# Fitting a nanobody to a gene transfer agent family protein

This site on a gene transfer agent family protein posed a mixed chemical problem. Its helices presented phenylalanine, leucine and methionine side chains alongside acidic residues, so a binder had to cover a greasy surface while leaving nearby polar groups with water or hydrogen-bond partners.

Target sequence: MDFDDQLRRYFATDDLMSVTPDVLASGIEHMRVDFGLAQDGERRFALWAMLHMFGAAPDLDVAFDNEEDRNSARNLMELLERAAPE

Starting nanobody: QVQLVESGGGLVQAGGSLRLSCAASGSTFSFYIMGWYRQAPGKQREVVATSNFIGETEYADSVKGRFTISRDNDKNTVDLQMNNLKPEDTADYYCRAIVIRSGNKVGEYWGQGTQVTVSS

The two are predicted to dock like this:
Amino acid sequence: MDFDDQLRRYFATDDLMSVTPDVLASGIEHMRVDFGLAQDGERRFALWAMLHMFGAAPDLDVAFDNEEDRNSARNLMELLERAAPE
Amino acid sequence: QVQLVESGGGLVQAGGSLRLSCAASGSTFSFYIMGWYRQAPGKQREVVATSNFIGETEYADSVKGRFTISRDNDKNTVDLQMNNLKPEDTADYYCRAIVIRSGNKVGEYWGQGTQVTVSS
């Protein structure tokens, strides 16, 4: 799982600061379609995590069938909200 | 497992510059977000700057325009260029990474810290 490779897949670049809003929206929509079709658990989680960065991830109850992946996603969300970790 | 090692701290006069570097090592992980935090004596640790995997950066208001975070994916490093340093920037500086590892495991890692002292 390499986020740079995935960014190149969906946006044709790993430098998203250089893409137009239309290219960005199109890549996010492609990601949402692939997430809906993904059956591999690691692929599905990676797509969710990328969509979460864009503010486009579905709710966890919809996103994941198993509790382990939901807990991992909650952990990621919690770590991102913390400003001063212990 | 991921290890983070900071370098570049030291003593500098007010108005000066320092560049901190954080080198990451380990296998089978993807960086979701990396950042620099600092803790002054008697204060809570605070975020200084972050860089996520899509290249977005955020800065604390107190350092905007003076500090620049940059990431080098080839070297697995994240740097903090600190310009126009002030005595209030004196602190221990820590590198933090949030990663996604195989098996959909999310990890948080911290370096041991590097001391920055800014004298007036």
């Amino acid at each position: 799982m390499d986020f740079d490779d995935q960014l190149r897949r969906y946006f044709a670049t790993d430098d998203l600061m250089s893409v137009t809003p239309d290219v960005l929206a199109s890549g996010i929509e492609h990601m949402r379609v692939d997430f809906g079709l993904a059956q591999d658990g690691e692929r599905r989680f990676a797509l969710w995590a990328m969509l979460h960065m864009f503010g486009a991830a579905p709710d966890l109850d919809v996103a994941f069938d198993n509790e382990e992946d939901r807990n991992s996603a909650r952990n990621l969300m919690e770590l991102l909200e913390r400003a001063a970790p212990e | 497992q991921v290890q983070l090692v900071e370098s570049g701290g030291g003593l500098v006069q007010a108005g000066g510059s320092l560049r901190l570097s954080c080198a990451a090592s380990g296998s089978t992980f993807s960086f979701y977000i990396m950042g620099w935090y600092r803790q002054a004596p008697g204060k809570q640790r605070e975020v200084v700057a972050t860089s996520n995997f899509i290249g977005e950066t955020e800065y604390a208001d107190s350092v905007k325009g003076r500090f620049t975070i940059s990431r080098d994916n080839d070297k697995n490093t994240v740097d903090l260029q600190m310009n126009n340093l002030k005595p209030e920037d004196t602190a221990d500086y820590y590198c933090r990474a949030i990663v996604i590892r195989s098996g959909n495991k999310v990890g948080e890692y911290w370096g041991q810290g590097t001391q920055v002292t800014v004298s007036s």

All structures and binding effects described here were computed, and none was measured. Residues are numbered sequentially along each chain rather than by an antibody scheme. Each mutant was built on and compared with the working design, the best one up to that point. Target residues are labelled as such, and all others belong to the binder.

## CDR1 and CDR2 around target F3 and M53

The first mutant, S30Y with S102D, was predicted to be very harmful. In CDR1, S30 had hydrogen-bonded to the backbone of target M1 and rested against target F3, and tyrosine kept only the latter contact. Y32 also lost its bond to the target M53 backbone. In CDR3, D102 only grazed target E42, as serine had. Either the bulky ring or the added negative charge could have been responsible.

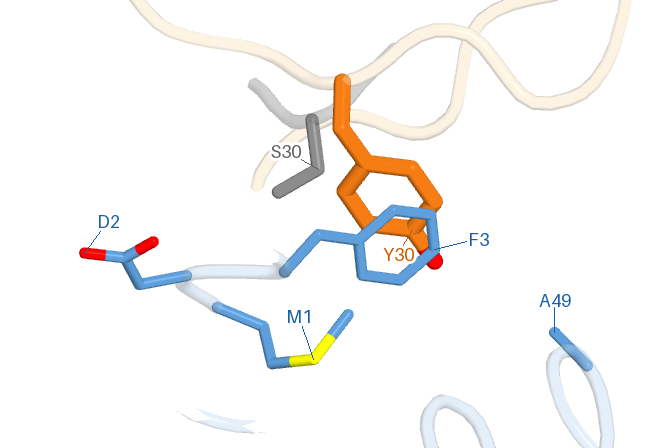
S30Y near target M1, D2 and F3, with the old side chain gray, the new one orange and target residues blue. Here and below, any dashes link polar atoms that lie close in one sampled model; a bond that most other predictions lack is treated as absent in the text.

F53K with R96M was expected to hurt badly. F53 in CDR2 had nestled among target F3, L7, M50 and M53, while R96 in CDR3 had bonded to the backbone of target L79. The mutant could not be placed reliably, so its contacts were unknown. Putting a charged lysine among nonpolar side chains was a plausible cost.

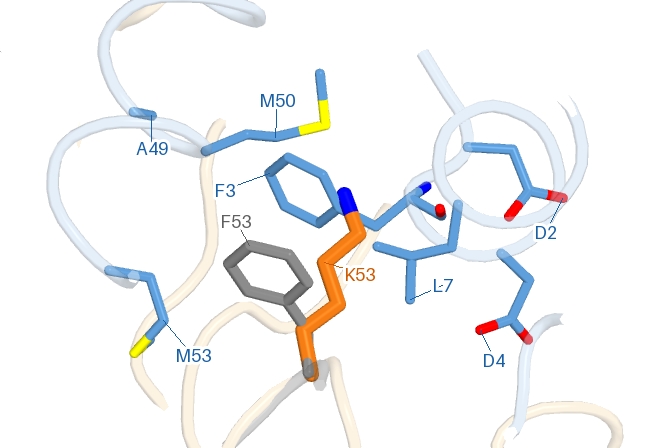
F53K laid onto the earlier design's pose, beside target F3, L7, M50 and M53.

Pairing Y32H with N52L was predicted to be strongly harmful. Y32 had touched target F3, A49, M53, L76 and L80 and bonded to the backbones of target A49 and M53. N52 had leaned on target M53. No dependable pose emerged for the mutant, so contacts could not explain the loss or assign it to either substitution.

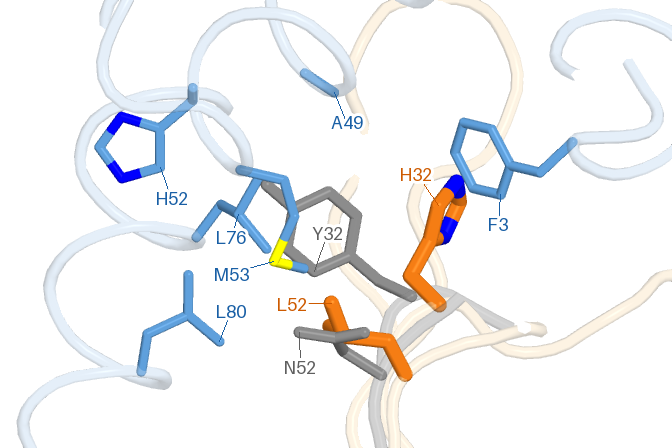
Y32H and N52L overlaid on the earlier pose, with target F3, A49, M53, L76 and L80.

Together, S30N, F31Y, E58K and S102P were expected to help, and all four entered the working design. N30 traded the bond to target M1 for one to the backbone of target F3, and lay against target D2 and F3. K58 reached target P85, where glutamate had made no stable contact. Positions 31 and 102 still only brushed target F3 and E42, respectively. The added contacts may have contributed, though no substitution was isolated.

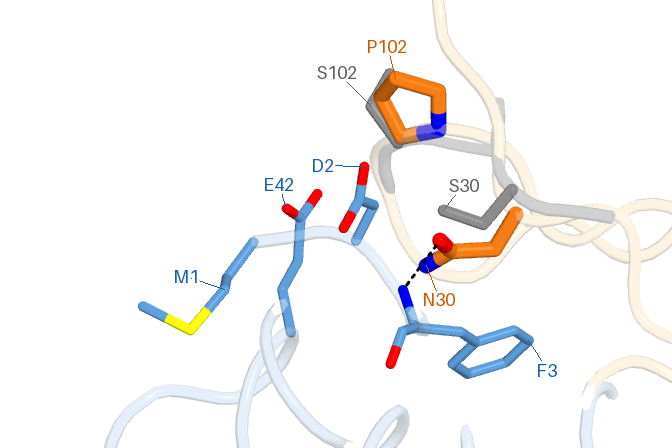
S30N and S102P with target M1, D2, F3 and E42.

## The CDR3 tip and the edges of the hydrophobic patch

The combination of N30W, I33V, P102Y and N104A was predicted to be very harmful. N104 had bonded to target G41, D69 and S72 while touching target E42 and F45, and alanine held none of these contacts. W30 reached target A46 but lost the bond to target F3, and V33 drew back from target L80. A new bond from Y102 to the target M1 backbone apparently could not compensate.

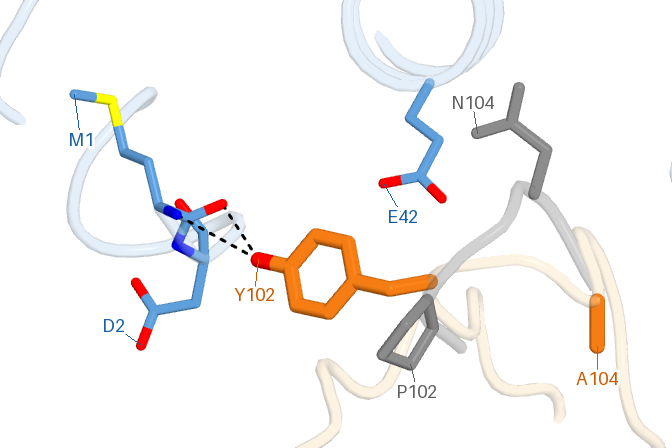
N104A and P102Y near target M1, D2 and E42, with the old binder laid onto the new pose.

I33L with N52L was predicted to be helpful, and both were carried forward. Their partners did not change: position 33 still met target L80, and position 52 target M53. Nearby, F53 gained contact with target D4 and I54 lost target L7. Leucine may have fitted these nonpolar partners better. Its acceptance at 52 also cast suspicion on Y32H in the earlier pairing, although the backgrounds differed.

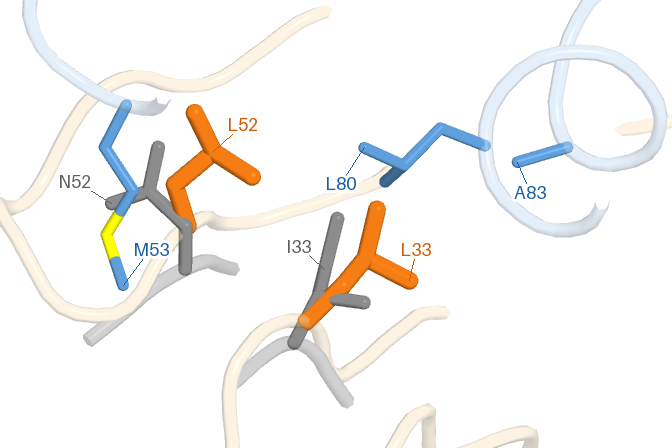
I33L and N52L beside target M53, L80 and A83.

A mutant carrying N30T, L33M, L52P and G103K was expected to hurt severely. T30 kept touching target F3 but lost its backbone bond there and its contact with target D2. P52 let go of target M53, and Y32 lost its bond to that residue. M33 still met target L80, and K103 preserved the backbone bond to target E42. The losses pointed tentatively to positions 30 and 52, where proline may have distorted CDR2.

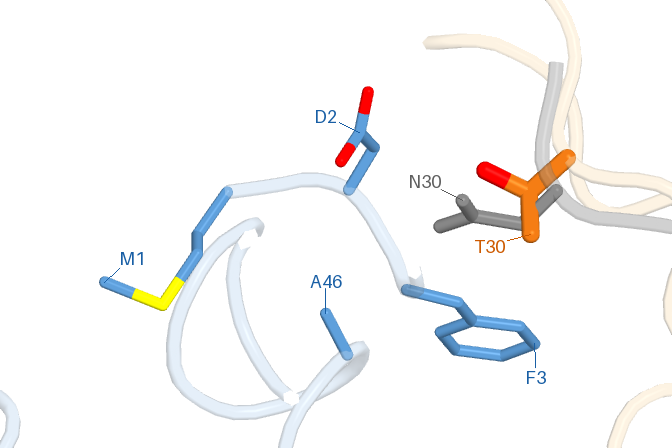
N30T with target M1, D2, F3 and A46.

## The target's C-terminal stretch

F29A together with E108D was expected to help, and this mutant became the working design. Position 29 made no lasting target contact before or after, and D108 lay against target L79 as glutamate had. V47 and T50 gained contact with target A84, while contacts from Y37 to target A83 and from I98 to target L80 disappeared, as did the R96 bond to target L79. The binder may have settled differently, but the contacts did not clearly explain the gain.

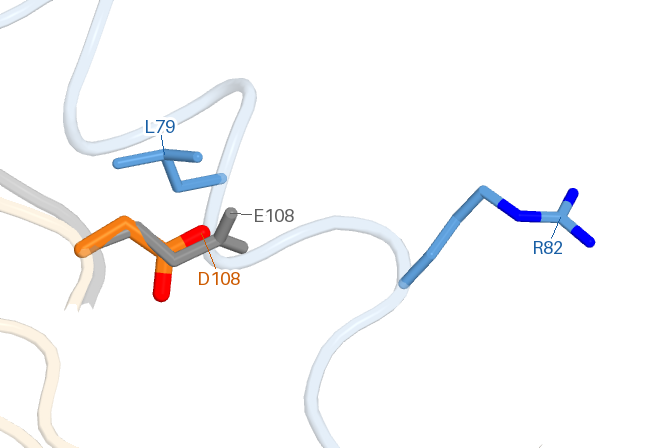
E108D beside target L79 and R82.

For T50D with F53M, the predicted effect was very harmful. T50 had rested on target A84 and P85, whereas aspartate only skimmed target A83 and P85. The binder's new methionine retained most partners of the phenyl ring but lost target M50. A charge beside a nonpolar loop and a less completely filled pocket were both possible causes.

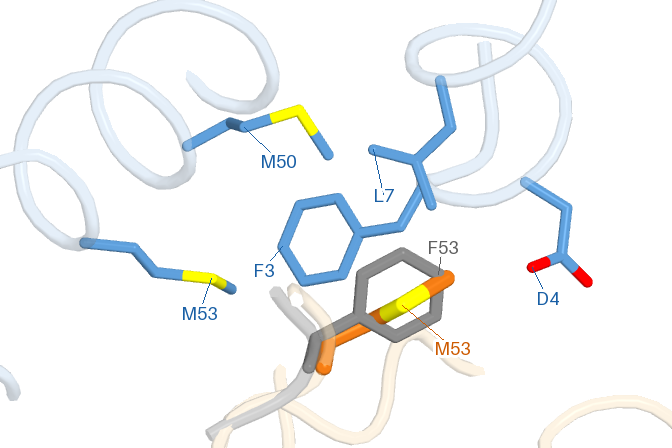
F53M among target F3, D4, L7, M50 and M53.

Y31N and Y59N were predicted to be harmless as a pair, but offered no gain and were not kept. Position 31 remained at the fringe of target F3, and position 59 at the fringe of target P85. Neither ring had made much contact, which probably explained why both could be spared.

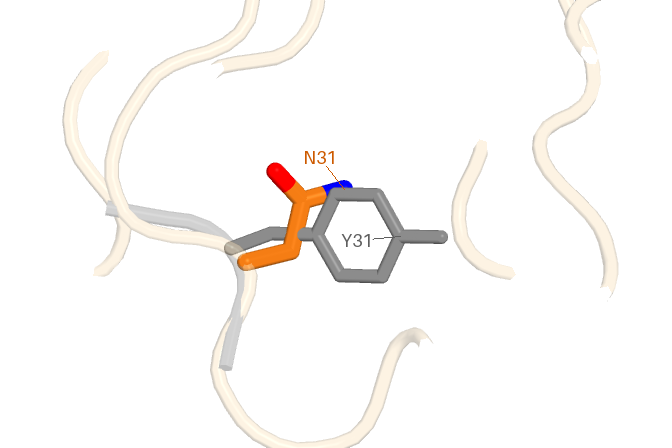
Y31N, with no target residue close enough to be drawn.

## CDR1 over the target helices

N30S with L52N, which restored two starting residues, was expected neither to help nor to hurt, and the working design stood. S30 bonded to the backbone of target M1 in place of target F3, and N52 touched target M53 as leucine had. Y32 regained a bond to target A49. The two arrangements seemed interchangeable here, a caution against crediting the earlier gains to N30 or L52 alone.

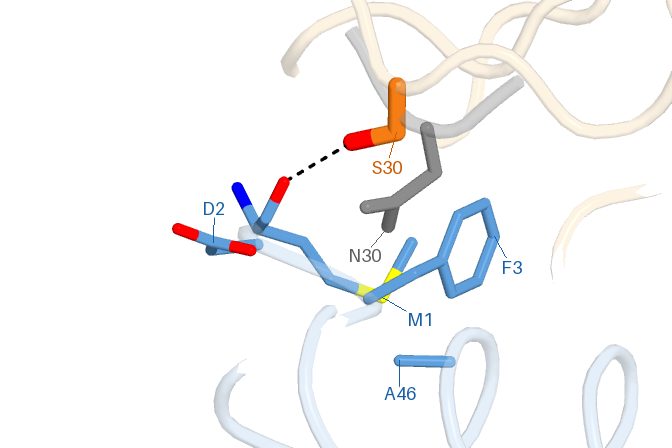
N30S near target M1, D2, F3 and A46.

Combining Y32L with K58S was predicted to be harmless, with no advantage to carry forward. L32 retained target F3, M53, L76 and L80 but gave up target A49 and the backbone bond to target M53. S58 still reached target P85. New nonpolar contacts from L33, I98 and I100 may have offset the losses.

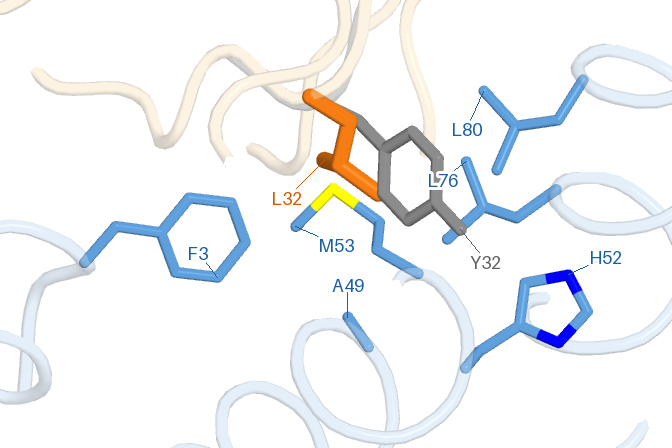
Y32L among target F3, A49, M53, L76 and L80.

Y32P with R96M was expected to make little difference, and was not adopted. Proline touched only target F3 and M53. R96 had by now been marginal to target L79 and A83, and methionine merely grazed the latter. L33, I98 and V106 picked up contacts. Despite its many partners, the tyrosine appeared replaceable in this background.

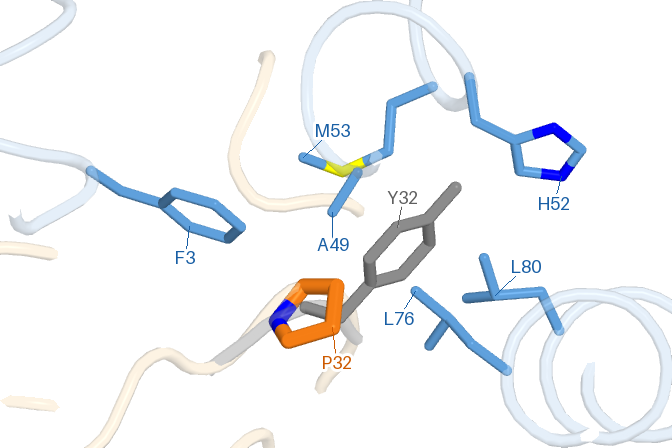
Y32P with target F3, A49, M53, L76 and L80.

## CDR2 near target L7, L16 and F54

The set F53W, I54T, R96K and G103S was predicted to be highly harmful. I54 had covered target L16, M53 and F54, but threonine reached only target L16. W53 gained target F54 and lost target D4. K96 stayed peripheral, and S103 kept the backbone bond to target E42. Reduced nonpolar coverage at 54 or an oversized ring at 53 may have unsettled the fit, since V47 and T50 also left target A84.

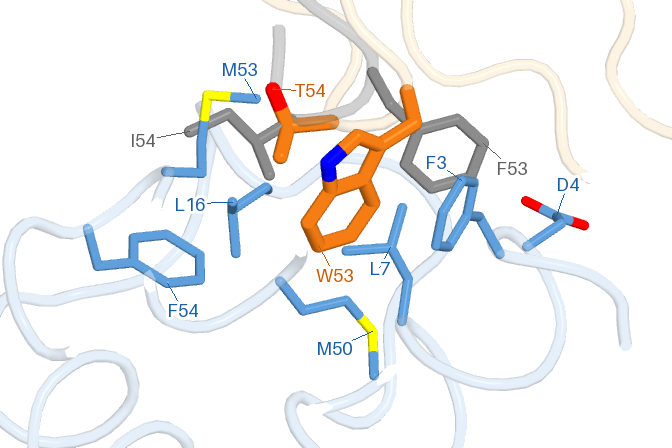
F53W and I54T beside target F3, L7, L16, M50, M53 and F54.

Introducing Y31L, F53V, I54R and V106D was expected to hurt greatly. V53 lost target D4, L7 and M50. R54 kept the isoleucine's partners and added a bond to the target M53 backbone, but brought a charge onto a greasy surface. V106 had sat against target S72 and L76, while aspartate scarcely reached target L76 and L79. L31 remained marginal. Poorer hydrophobic matching at several positions was the likeliest explanation.

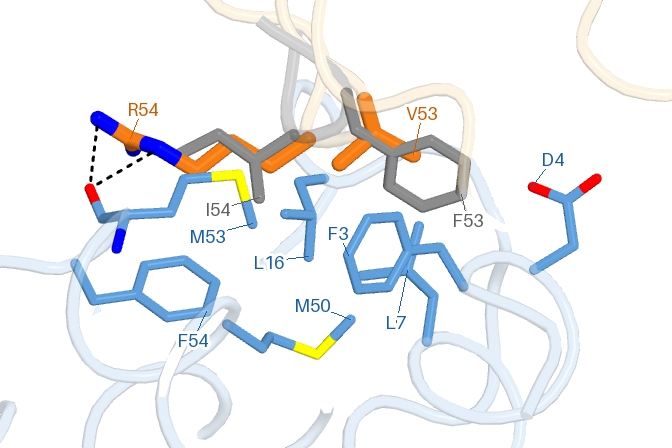
I54R and F53V with target F3, L7, L16, M50, M53 and F54.

## The face formed by target F45, L76 and L80

I98W with I100F was predicted to be very harmful. These CDR3 isoleucines had contacted target L79 and F45, respectively. The mutant yielded no trustworthy pose. Both replacements were hydrophobic, so excess bulk or an unsuitable shape was a reasonable guess at the cause.

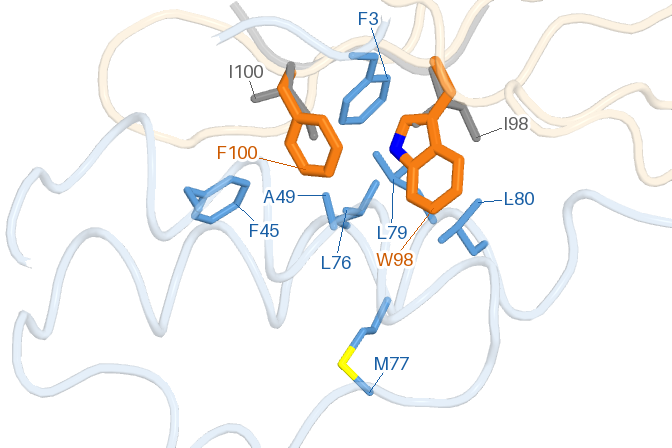
I100F and I98W laid onto the earlier pose, near target F45, L76, L79 and L80.

Y32F with T50I was expected to hurt. F32 kept all the tyrosine's packing partners but, lacking the hydroxyl, lost the bond to target M53. I50 still met target A84 and P85. Elsewhere, V47 left target A84 and F53 left target D4 and L7. Leucine and proline at 32 had lost the same bond without a net penalty, so the larger residue at 50 or the shift at F53 seemed a more plausible cause.

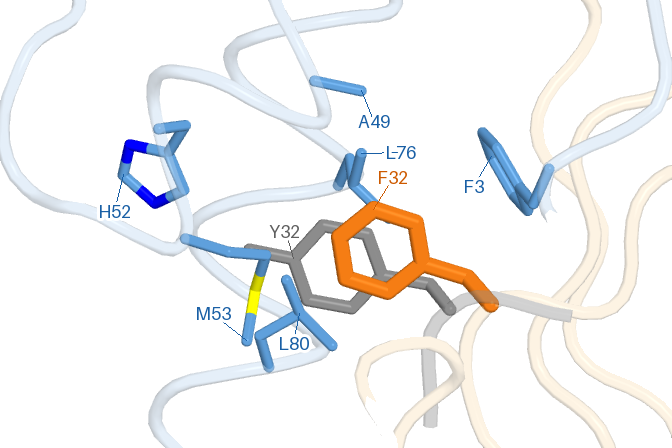
Y32F among target F3, A49, M53, L76 and L80.

## What the target wants from a binder

The best design overall carried F29A, S30N, F31Y, I33L, N52L, E58K, S102P and E108D. Together they were predicted to be very helpful relative to the start, and the interface was modelled with confidence.

Final sequence: QVQLVESGGGLVQAGGSLRLSCAASGSTANYYLMGWYRQAPGKQREVVATSLFIGETKYADSVKGRFTISRDNDKNTVDLQMNNLKPEDTADYYCRAIVIRPGNKVGDYWGQGTQVTVSS

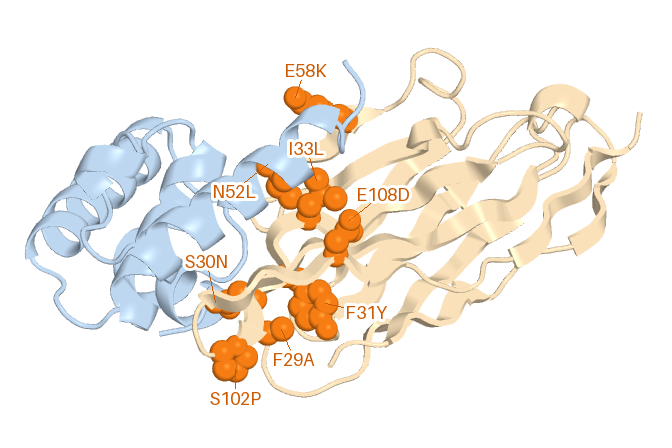
The whole final complex, with the target pale blue, the binder pale orange and side chains that differ from the start as orange spheres.

The predictions favored well-fitted hydrophobic side chains at the centre. These were phenylalanine at binder position 53 against target F3, L7, M50 and M53, and isoleucine at 54 against target L16, M53 and F54. Aliphatic L33, I98, I100 and V106 covered target L80, L79, F45 and L76, respectively. At the rim, the favored designs kept N104 bonded to target G41, D69 and S72, asparagine or serine at 30 bonded to the target's N-terminal backbone, and a small, neutral T50 beside target A84 and P85.

Positions 31 and 59 appeared permissive, 52 accepted leucine or asparagine, and 32 accepted tyrosine, leucine or proline in the combinations tried. The predictions disfavored mutants that placed charge at 50, 53, 54 or 106, put large rings at 30, 98 or 100, replaced F53, introduced proline at 52 or removed the N104 side chain. Because every mutant combined substitutions, these preferences remained inferences about individual positions.